User: The target is UDP-glucose 4-epimerase from Bacteroidota, and the binder is a nanobody. Where do they meet?

Target sequence: MNQIKITALAKDVVRQLQNRHGRLMFHISGGCCDGTQPQCYELGEFRLGEVDIKLGDVCDCAIYTTNDQLAFWKDTELTLDVSPGKGGGFSLEAPLGVRFIMKSSKCALNS

Starting nanobody: QVQLVESGGGLVQPGRSLRLSCAASGYTVSSYSSAWYRQAPGKQRELVASIYRSGYTFYADSVKGRFTISRDNGKNTVYLQMNSLKPEDTAVYYCNVDAGSYWGQGTQVTVSS

Predicted complex (target, then binder):
């Protein structure tokens, strides 16, 4: 399993969400460097299927991706961060006015 | 099959109340997050209220204090109680659920004198 890093700001957001919702999970269903935003759910809300593969852990939260995305993520250093904006859909961070992002050593993400 | 059916819309005078219902089938509402969105003519769809699986609720600033989202697991239904309605609340209201991005057909709410 890759060790997934986390920034101090993202860790604070994860702690807030854990206090509010309990155990969490993340899922990354698509993306390239520009569109990669993990979705944050309560553990058990997102139903994992055969296409879903565990990518790693951060703050005791499992991070999943799909089997067709695994090659993109597997051999890179990954960092979970937050940025201003609203998380998409039902992602748990959206009410806090932020969105989770996954930074990869494979992509030189600047903004 | 997942289906969402909104109801409870109508024409009302400013200051009155309406209760919208989103009847769900094909899944259990208590196991997923649900939301109400609205879209006025010529405007983008906007989030009105959410209820997360945990029970935590979130409201847009424009409706906070006037609208209440809730659910009834026995009826498998999500509600939006809309009090103190304003003309600015005029829109088609949509129910949405996190179980695969399903949407209902919408129900029209019109607030005018």
């Amino acid at each position: 399993m890759n060790q997934i890093k986390i920034t101090a700001l993202a860790k604070d957001v994860v702690r807030q969400l854990q206090n509010r919702h309990g155990r969490l999970m993340f899922h990354i269903s698509g993306g390239c460097c520009d569109g990669t935003q993990p979705q944050c759910y309560e553990l058990g809300e997102f139903r994992l299927g055969e296409v879903d593969i565990k990518l790693g852990d951060v703050c005791d939260c499992a991070i999943y991706t799909t089997n067709d995305q695994l090659a993109f993520w597997k051999d890179t250093e990954l960092t979970l961060d937050v940025s201003p904006g609203k998380g998409g859909g039902f992602s748990l961070e959206a009410p806090l006015g932020v969105r989770f992002i996954m930074k990869s050593s494979k992509c030189a993400l600047n903004s | 099959q997942v289906q969402l059916v909104e109801s409870g819309g109508g024409l009302v005078q400013p200051g009155r109340s309406l209760r919208l219902s989103c009847a769900a089938s094909g899944y259990t509402v208590s196991s997923y997050s649900s939301a109400w969105y609205r879209q006025a003519p010529g405007k983008q769809r906007e989030l009105v209220a959410s209820i997360y699986r945990s029970g935590y609720t979130f409201y847009a600033d424009s409706v906070k204090g006037r609208f209440t989202i809730s659910r009834d697991n026995g009826k498998n239904t999500v509600y939006l109680q809309m009090n103190s309605l304003k003309p600015e609340d005029t829109a088609v209201y949509y129910c949405n659920v996190d179980a695969g991005s399903y949407w209902g057909q919408g129900t029209q709410v019109t607030v005018s004198s």

Expert: The target's site combines a hydrophobic patch (Phe90, Leu92, Pro95), two acidic residues (Glu42, Glu45) and a helix bearing Arg20 and His21. All structures and binding effects here are computed, not measured. Numbering is sequential along each chain, not by an antibody scheme.

User: How well does the nanobody bind after Ser54Thr/Tyr56Thr?

Expert: Less well, by prediction. In the starting CDR2, Ser54 hydrogen-bonds to target His21 and Glu42, while Tyr56 lies against target Arg20 and His21 and bonds to the arginine. The mutant has no reliable pose, so either change could be responsible.

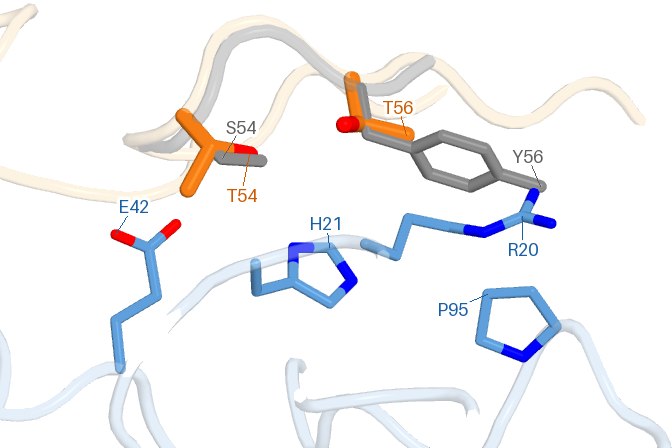
Ser54Thr/Tyr56Thr overlaid on the earlier pose, with old side chains gray, new ones orange, and target Arg20, His21, Glu42 and Pro95 blue. In every panel, a dashed line is a polar contact in that particular model; some don't hold up in repeat predictions, and the text doesn't count them.

User: Does Phe58Asn/Asp98Asn leave binding unchanged?

Expert: No, predicted binding rises sharply. Asp98 in CDR3 puts a negative charge beside target Glu45, whereas neutral Asn98 hydrogen-bonds to it and still touches target Phe90. Asn58, like Phe58, meets target Pro95. Elsewhere, binder Arg53 gains a salt bridge to target Glu42, and several hydrogen bonds rearrange. Relieved repulsion is a plausible reason, though neither change is tested alone. This becomes the working design.

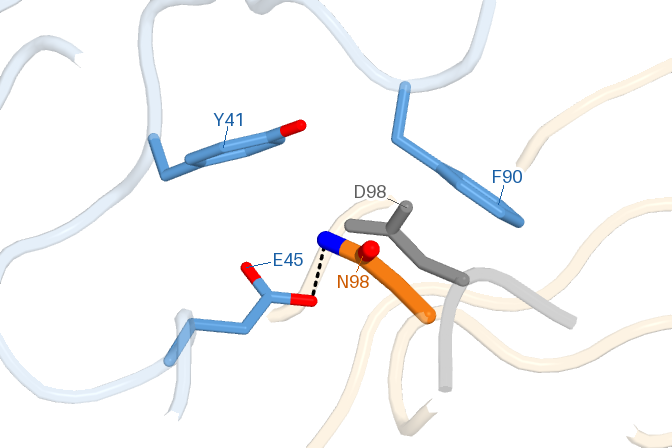
Asp98Asn with target Tyr41, Glu45 and Phe90.

User: Is Ser31Leu/Ala99Leu expected to keep, gain or lose binding?

Expert: It is expected to gain, and both changes join the working design. Binder position 31 in CDR1 only grazes target Glu45 before and after, and position 99 in CDR3 has no lasting contact, so the contacts don't explain the gain.

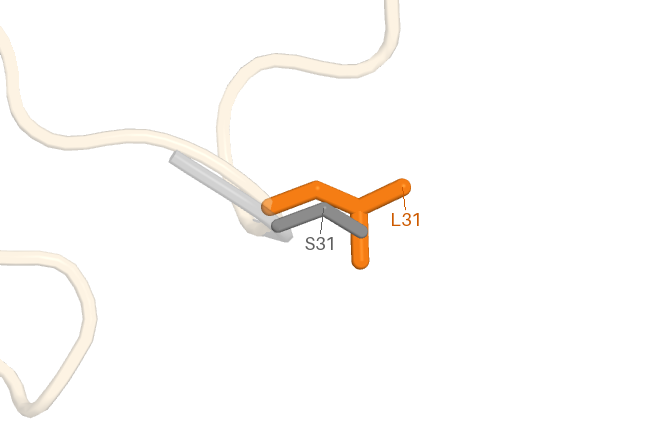
Ser31Leu, with no target residue near enough to draw.

User: Does Asn98Leu damage the interface?

Expert: Yes, modelled binding suffers. Leucine cannot make asparagine's hydrogen bond to target Glu45, and it also loses contact with target Phe90. This suggests that a polar group helps hold the side chain in place.

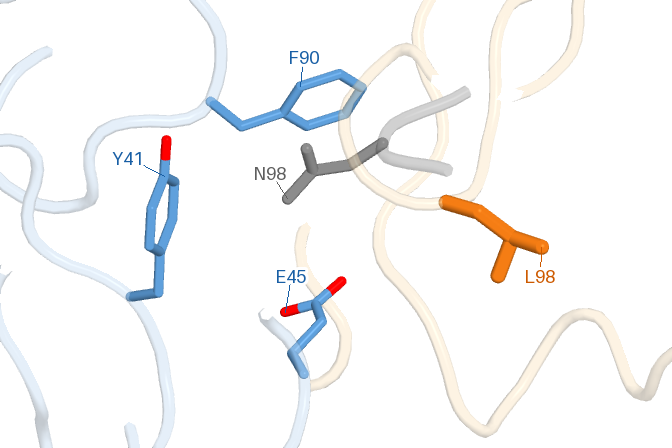
Asn98Leu with target Tyr41, Glu45 and Phe90.

User: After Leu31Pro/Tyr52Lys, how well does it bind?

Expert: Far less well, the predictions say. Tyr52 in CDR2 nestles among target His21, Phe90, Leu92 and Pro95. Lys52 instead forms a salt bridge with target Glu42 in a different pose, and Pro31 makes no stable contact. The new charge pair apparently cannot replace the ring's packing, though proline may also contribute.

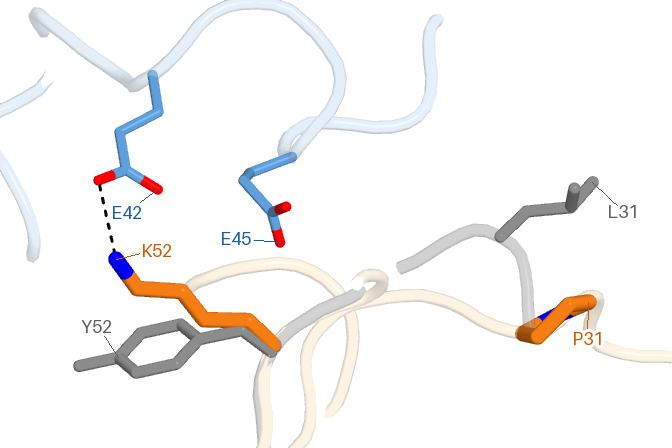
Leu31Pro/Tyr52Lys with target Glu42 and Glu45, the old binder overlaid on the new pose.

User: Does binding stay the same with Thr57Ile?

Expert: No, computed binding goes up, and Ile57 enters the working design. Thr57 brushes target Pro95, while isoleucine has no persistent contact. Binder Tyr56 regains a hydrogen bond to target Arg20, but binder Tyr52 and Tyr59 lose theirs to target Ser91 and Lys86. The benefit may be indirect, through the shape of CDR2.

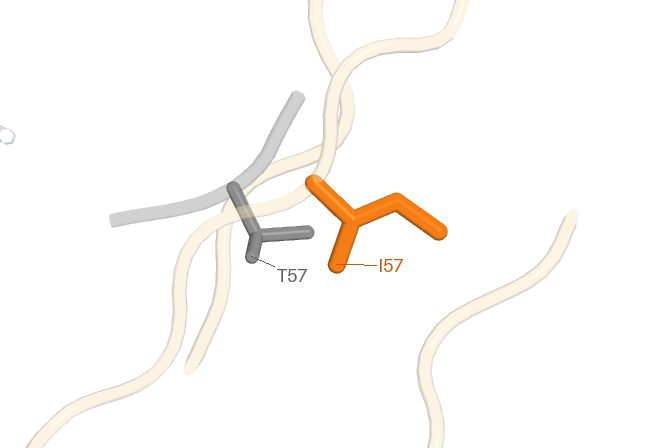
Thr57Ile, with no target residue within drawing range.

User: Should Tyr52Leu keep, gain or lose binding?

Expert: It is predicted to lose a great deal, and no dependable pose emerges. Leucine is hydrophobic too, but probably lacks the reach and flat surface with which tyrosine spans target His21 and the hydrophobic patch.

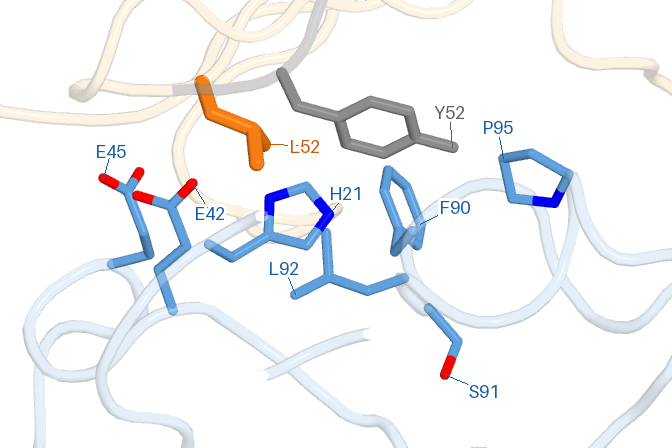
Tyr52Leu with target residues including His21, Phe90, Leu92 and Pro95.

User: Does Ser33Thr/Ser34Tyr harm the interface?

Expert: Yes, predicted binding suffers badly. Thr33 keeps serine's hydrogen bonds to target Glu45 and its packing against target Phe90, which binder position 34 only skims either way. These contacts don't account for the loss, although added bulk might strain CDR1.

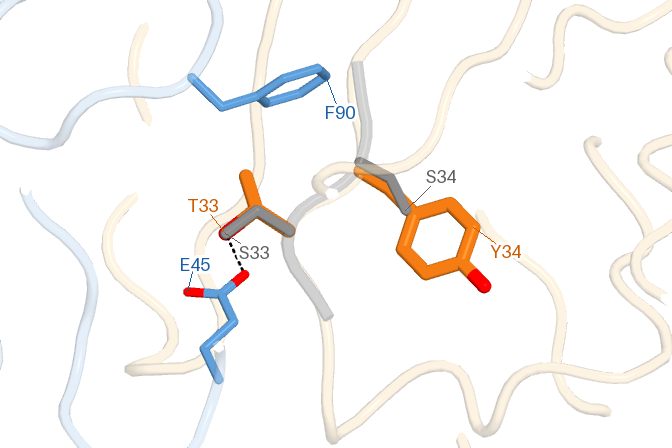
Ser33Thr/Ser34Tyr with target Glu45 and Phe90.

User: How does binding fare after Tyr52Phe/Arg53Asn?

Expert: It is expected to be much weaker, with no trustworthy pose. Phe52 keeps the ring but drops the hydroxyl. Asn53 gives up the charge of Arg53, which lies along both target glutamates and pairs with Glu42. That seems costly, but the two effects cannot be separated.

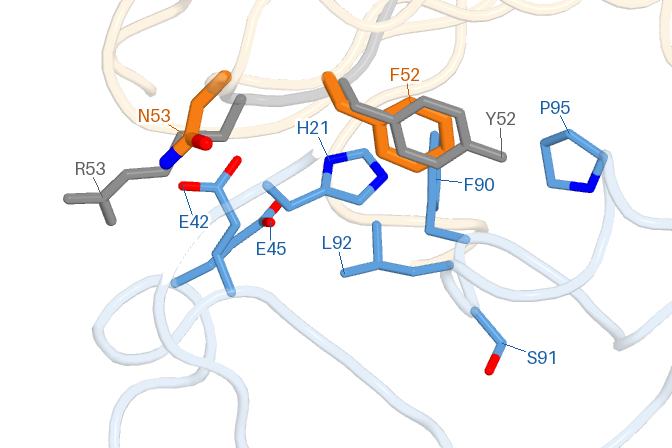
Tyr52Phe/Arg53Asn overlaid on the earlier pose, near target His21, Glu42, Glu45 and Phe90.

User: Does Tyr56Gln leave binding as it is?

Expert: No, modelled binding falls steeply. Gln56 still touches target His21 but loses both the packing and the hydrogen bond with target Arg20. Tyrosine probably suits this helix because it offers a broad ring and a polar tip together.

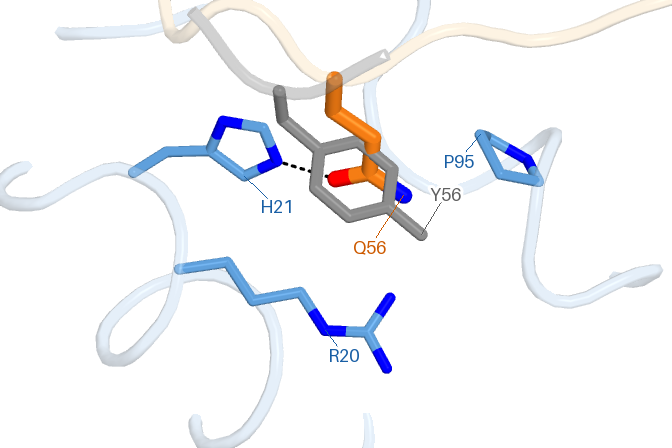
Tyr56Gln with target Arg20, His21 and Pro95.

User: Is the Arg53Met/Asn98Asp mutant likely to keep, gain or lose binding?

Expert: A large loss is predicted, and the mutant cannot be placed with confidence. Met53 cannot form the salt bridge to target Glu42, and Asp98 restores a negative charge where asparagine bonds to target Glu45. Both plausibly make a poorer match for this acidic surface.

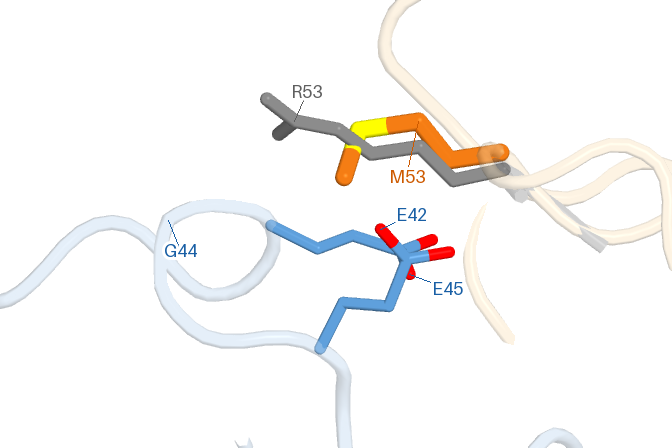
Arg53Met overlaid on the earlier pose, with target Glu42, Gly44 and Glu45.

User: Would Tyr32Phe/Tyr52His damage the interface?

Expert: Yes, computed binding suffers greatly, and the pose is uncertain. Tyr32 only brushes target Glu45 and Arg47, whereas Tyr52 covers the hydrophobic patch. The smaller, more polar histidine is therefore the likelier cause, though it is not isolated.

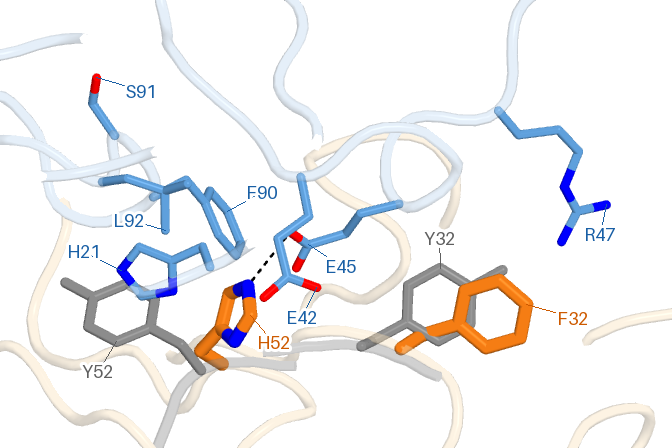
Tyr32Phe/Tyr52His with target residues including His21, Glu45, Arg47 and Phe90.

User: After Ser33Arg, how well does the nanobody bind?

Expert: Much less well, by prediction. Arg33 reaches the backbone of target Phe90 but forfeits serine's side-chain hydrogen bond to target Glu45. Despite new bonds elsewhere to target Glu42, binder Ala35, Tyr52 and Arg53 lose packing against target Phe90, Pro95 and Glu45, respectively. The long side chain seems to crowd its neighbours.

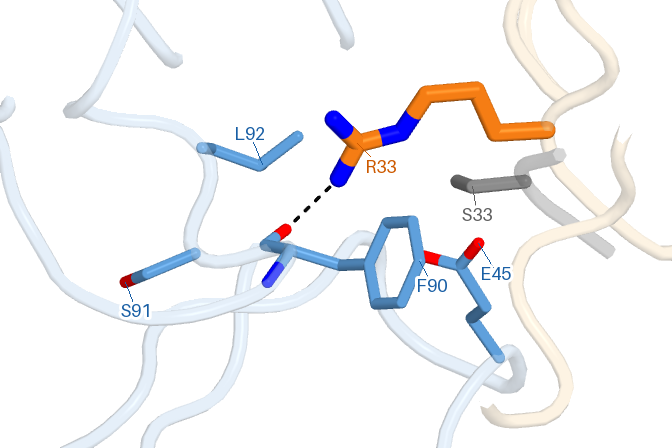
Ser33Arg with target Glu45, Phe90, Ser91 and Leu92.

User: Is binding unchanged by Leu31Phe/Tyr56Lys?

Expert: No, predicted binding drops sharply, leaving no credible pose. Leu31 hardly meets the target, while Tyr56 rests against target Arg20. Lysine there removes the ring and may repel the arginine, though Phe31 could share the blame.

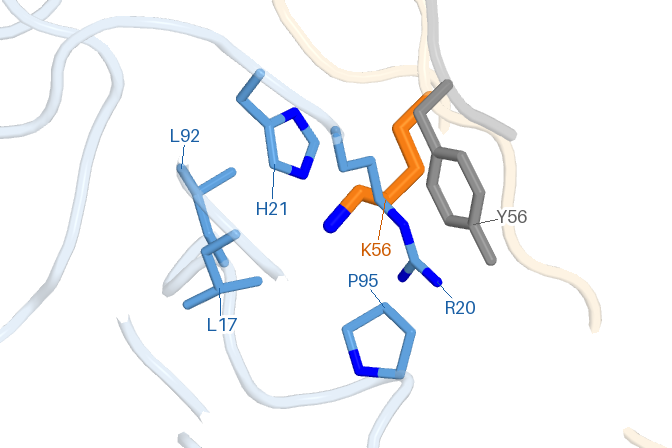
Tyr56Lys overlaid on the earlier pose, near target Leu17, Arg20 and His21.

User: Would Ser33Trp/Ser34Leu keep, gain or lose binding?

Expert: It is expected to lose heavily, and its placement is unresolved. Ser33 fits against target Glu45 and Phe90, where tryptophan probably has no room. Ser34 makes only glancing contact, and leucine's share in the loss is unknown.

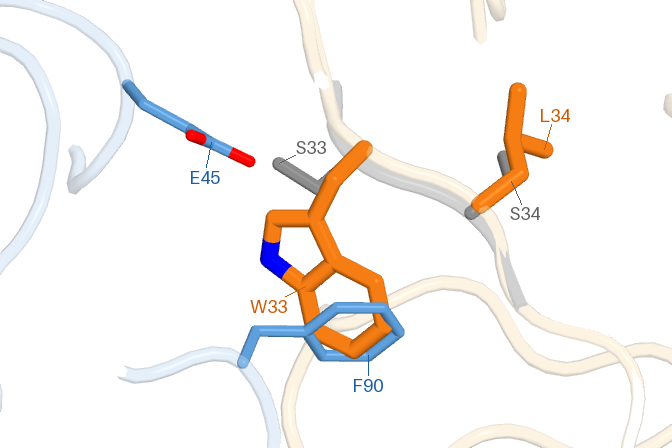
Ser33Trp/Ser34Leu overlaid on the earlier pose, with target Glu45 and Phe90.

User: Does Ser33Ala/Asn98Ser hurt the interface?

Expert: Yes, modelled binding suffers severely. Ala33 keeps the backbone hydrogen bond to target Glu45 but lacks the hydroxyl for the side-chain one. Ser98 still bonds to that glutamate but no longer packs against it, and CDR2 contacts shift. A looser hold on Glu45, from either change or both, may be the cause.

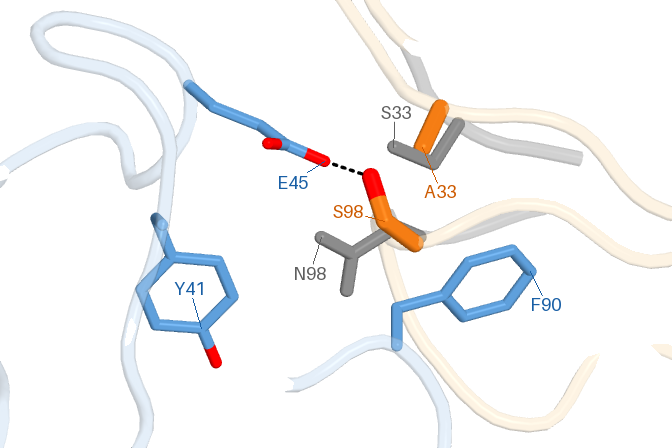
Ser33Ala/Asn98Ser with target Tyr41, Glu45 and Phe90.

User: How well does it bind with Leu31Ser/Asn98Arg?

Expert: Less well, according to the predictions. Arg98 forms a salt bridge with target Glu45 and bonds to the backbone of target Cys40 and Phe90, while Ser31, like leucine, only grazes Glu45. These favorable-looking contacts don't explain the loss, which could come from arginine's bulk or from giving up Leu31.

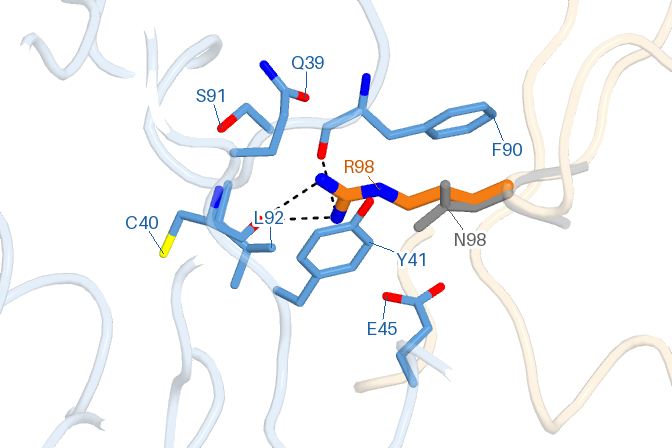
Asn98Arg with target residues including Cys40, Tyr41, Glu45 and Phe90.

User: Which design is best overall?

Expert: The working design carrying Ser31Leu/Thr57Ile/Phe58Asn/Asp98Asn/Ala99Leu. It has a confidently modelled interface and is predicted to bind far better than the start.

Final sequence: QVQLVESGGGLVQPGRSLRLSCAASGYTVSLYSSAWYRQAPGKQRELVASIYRSGYINYADSVKGRFTISRDNGKNTVYLQMNSLKPEDTAVYYCNVNLGSYWGQGTQVTVSS

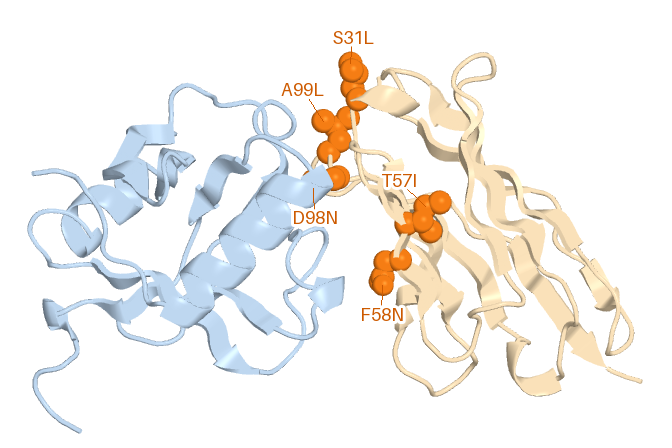
The final complex, with the target pale blue, the binder pale orange and side chains that differ from the start as orange spheres.

User: What does this target want from a binder?

Expert: The predictions favor two tyrosines in CDR2: Tyr52 across target His21 and the hydrophobic patch, and Tyr56 against target Arg20 and His21. Binder Ala35 and Asn96 add packing against target Phe90, as Asn58 does against target Pro95.

Around the target's glutamates, they favor a small hydroxyl side chain at binder position 33, a positive arginine at 53, serine at 54 and a neutral amide at 98. Ile57 and the Leu31/Leu99 pair help predicted binding with little direct contact.

They disfavor replacing either tyrosine, adding bulk at 33, and putting an acid or leucine at 98, although preferences drawn from paired changes are less certain. Extra salt bridges and hydrogen bonds do not by themselves raise predicted binding, especially when existing packing is lost.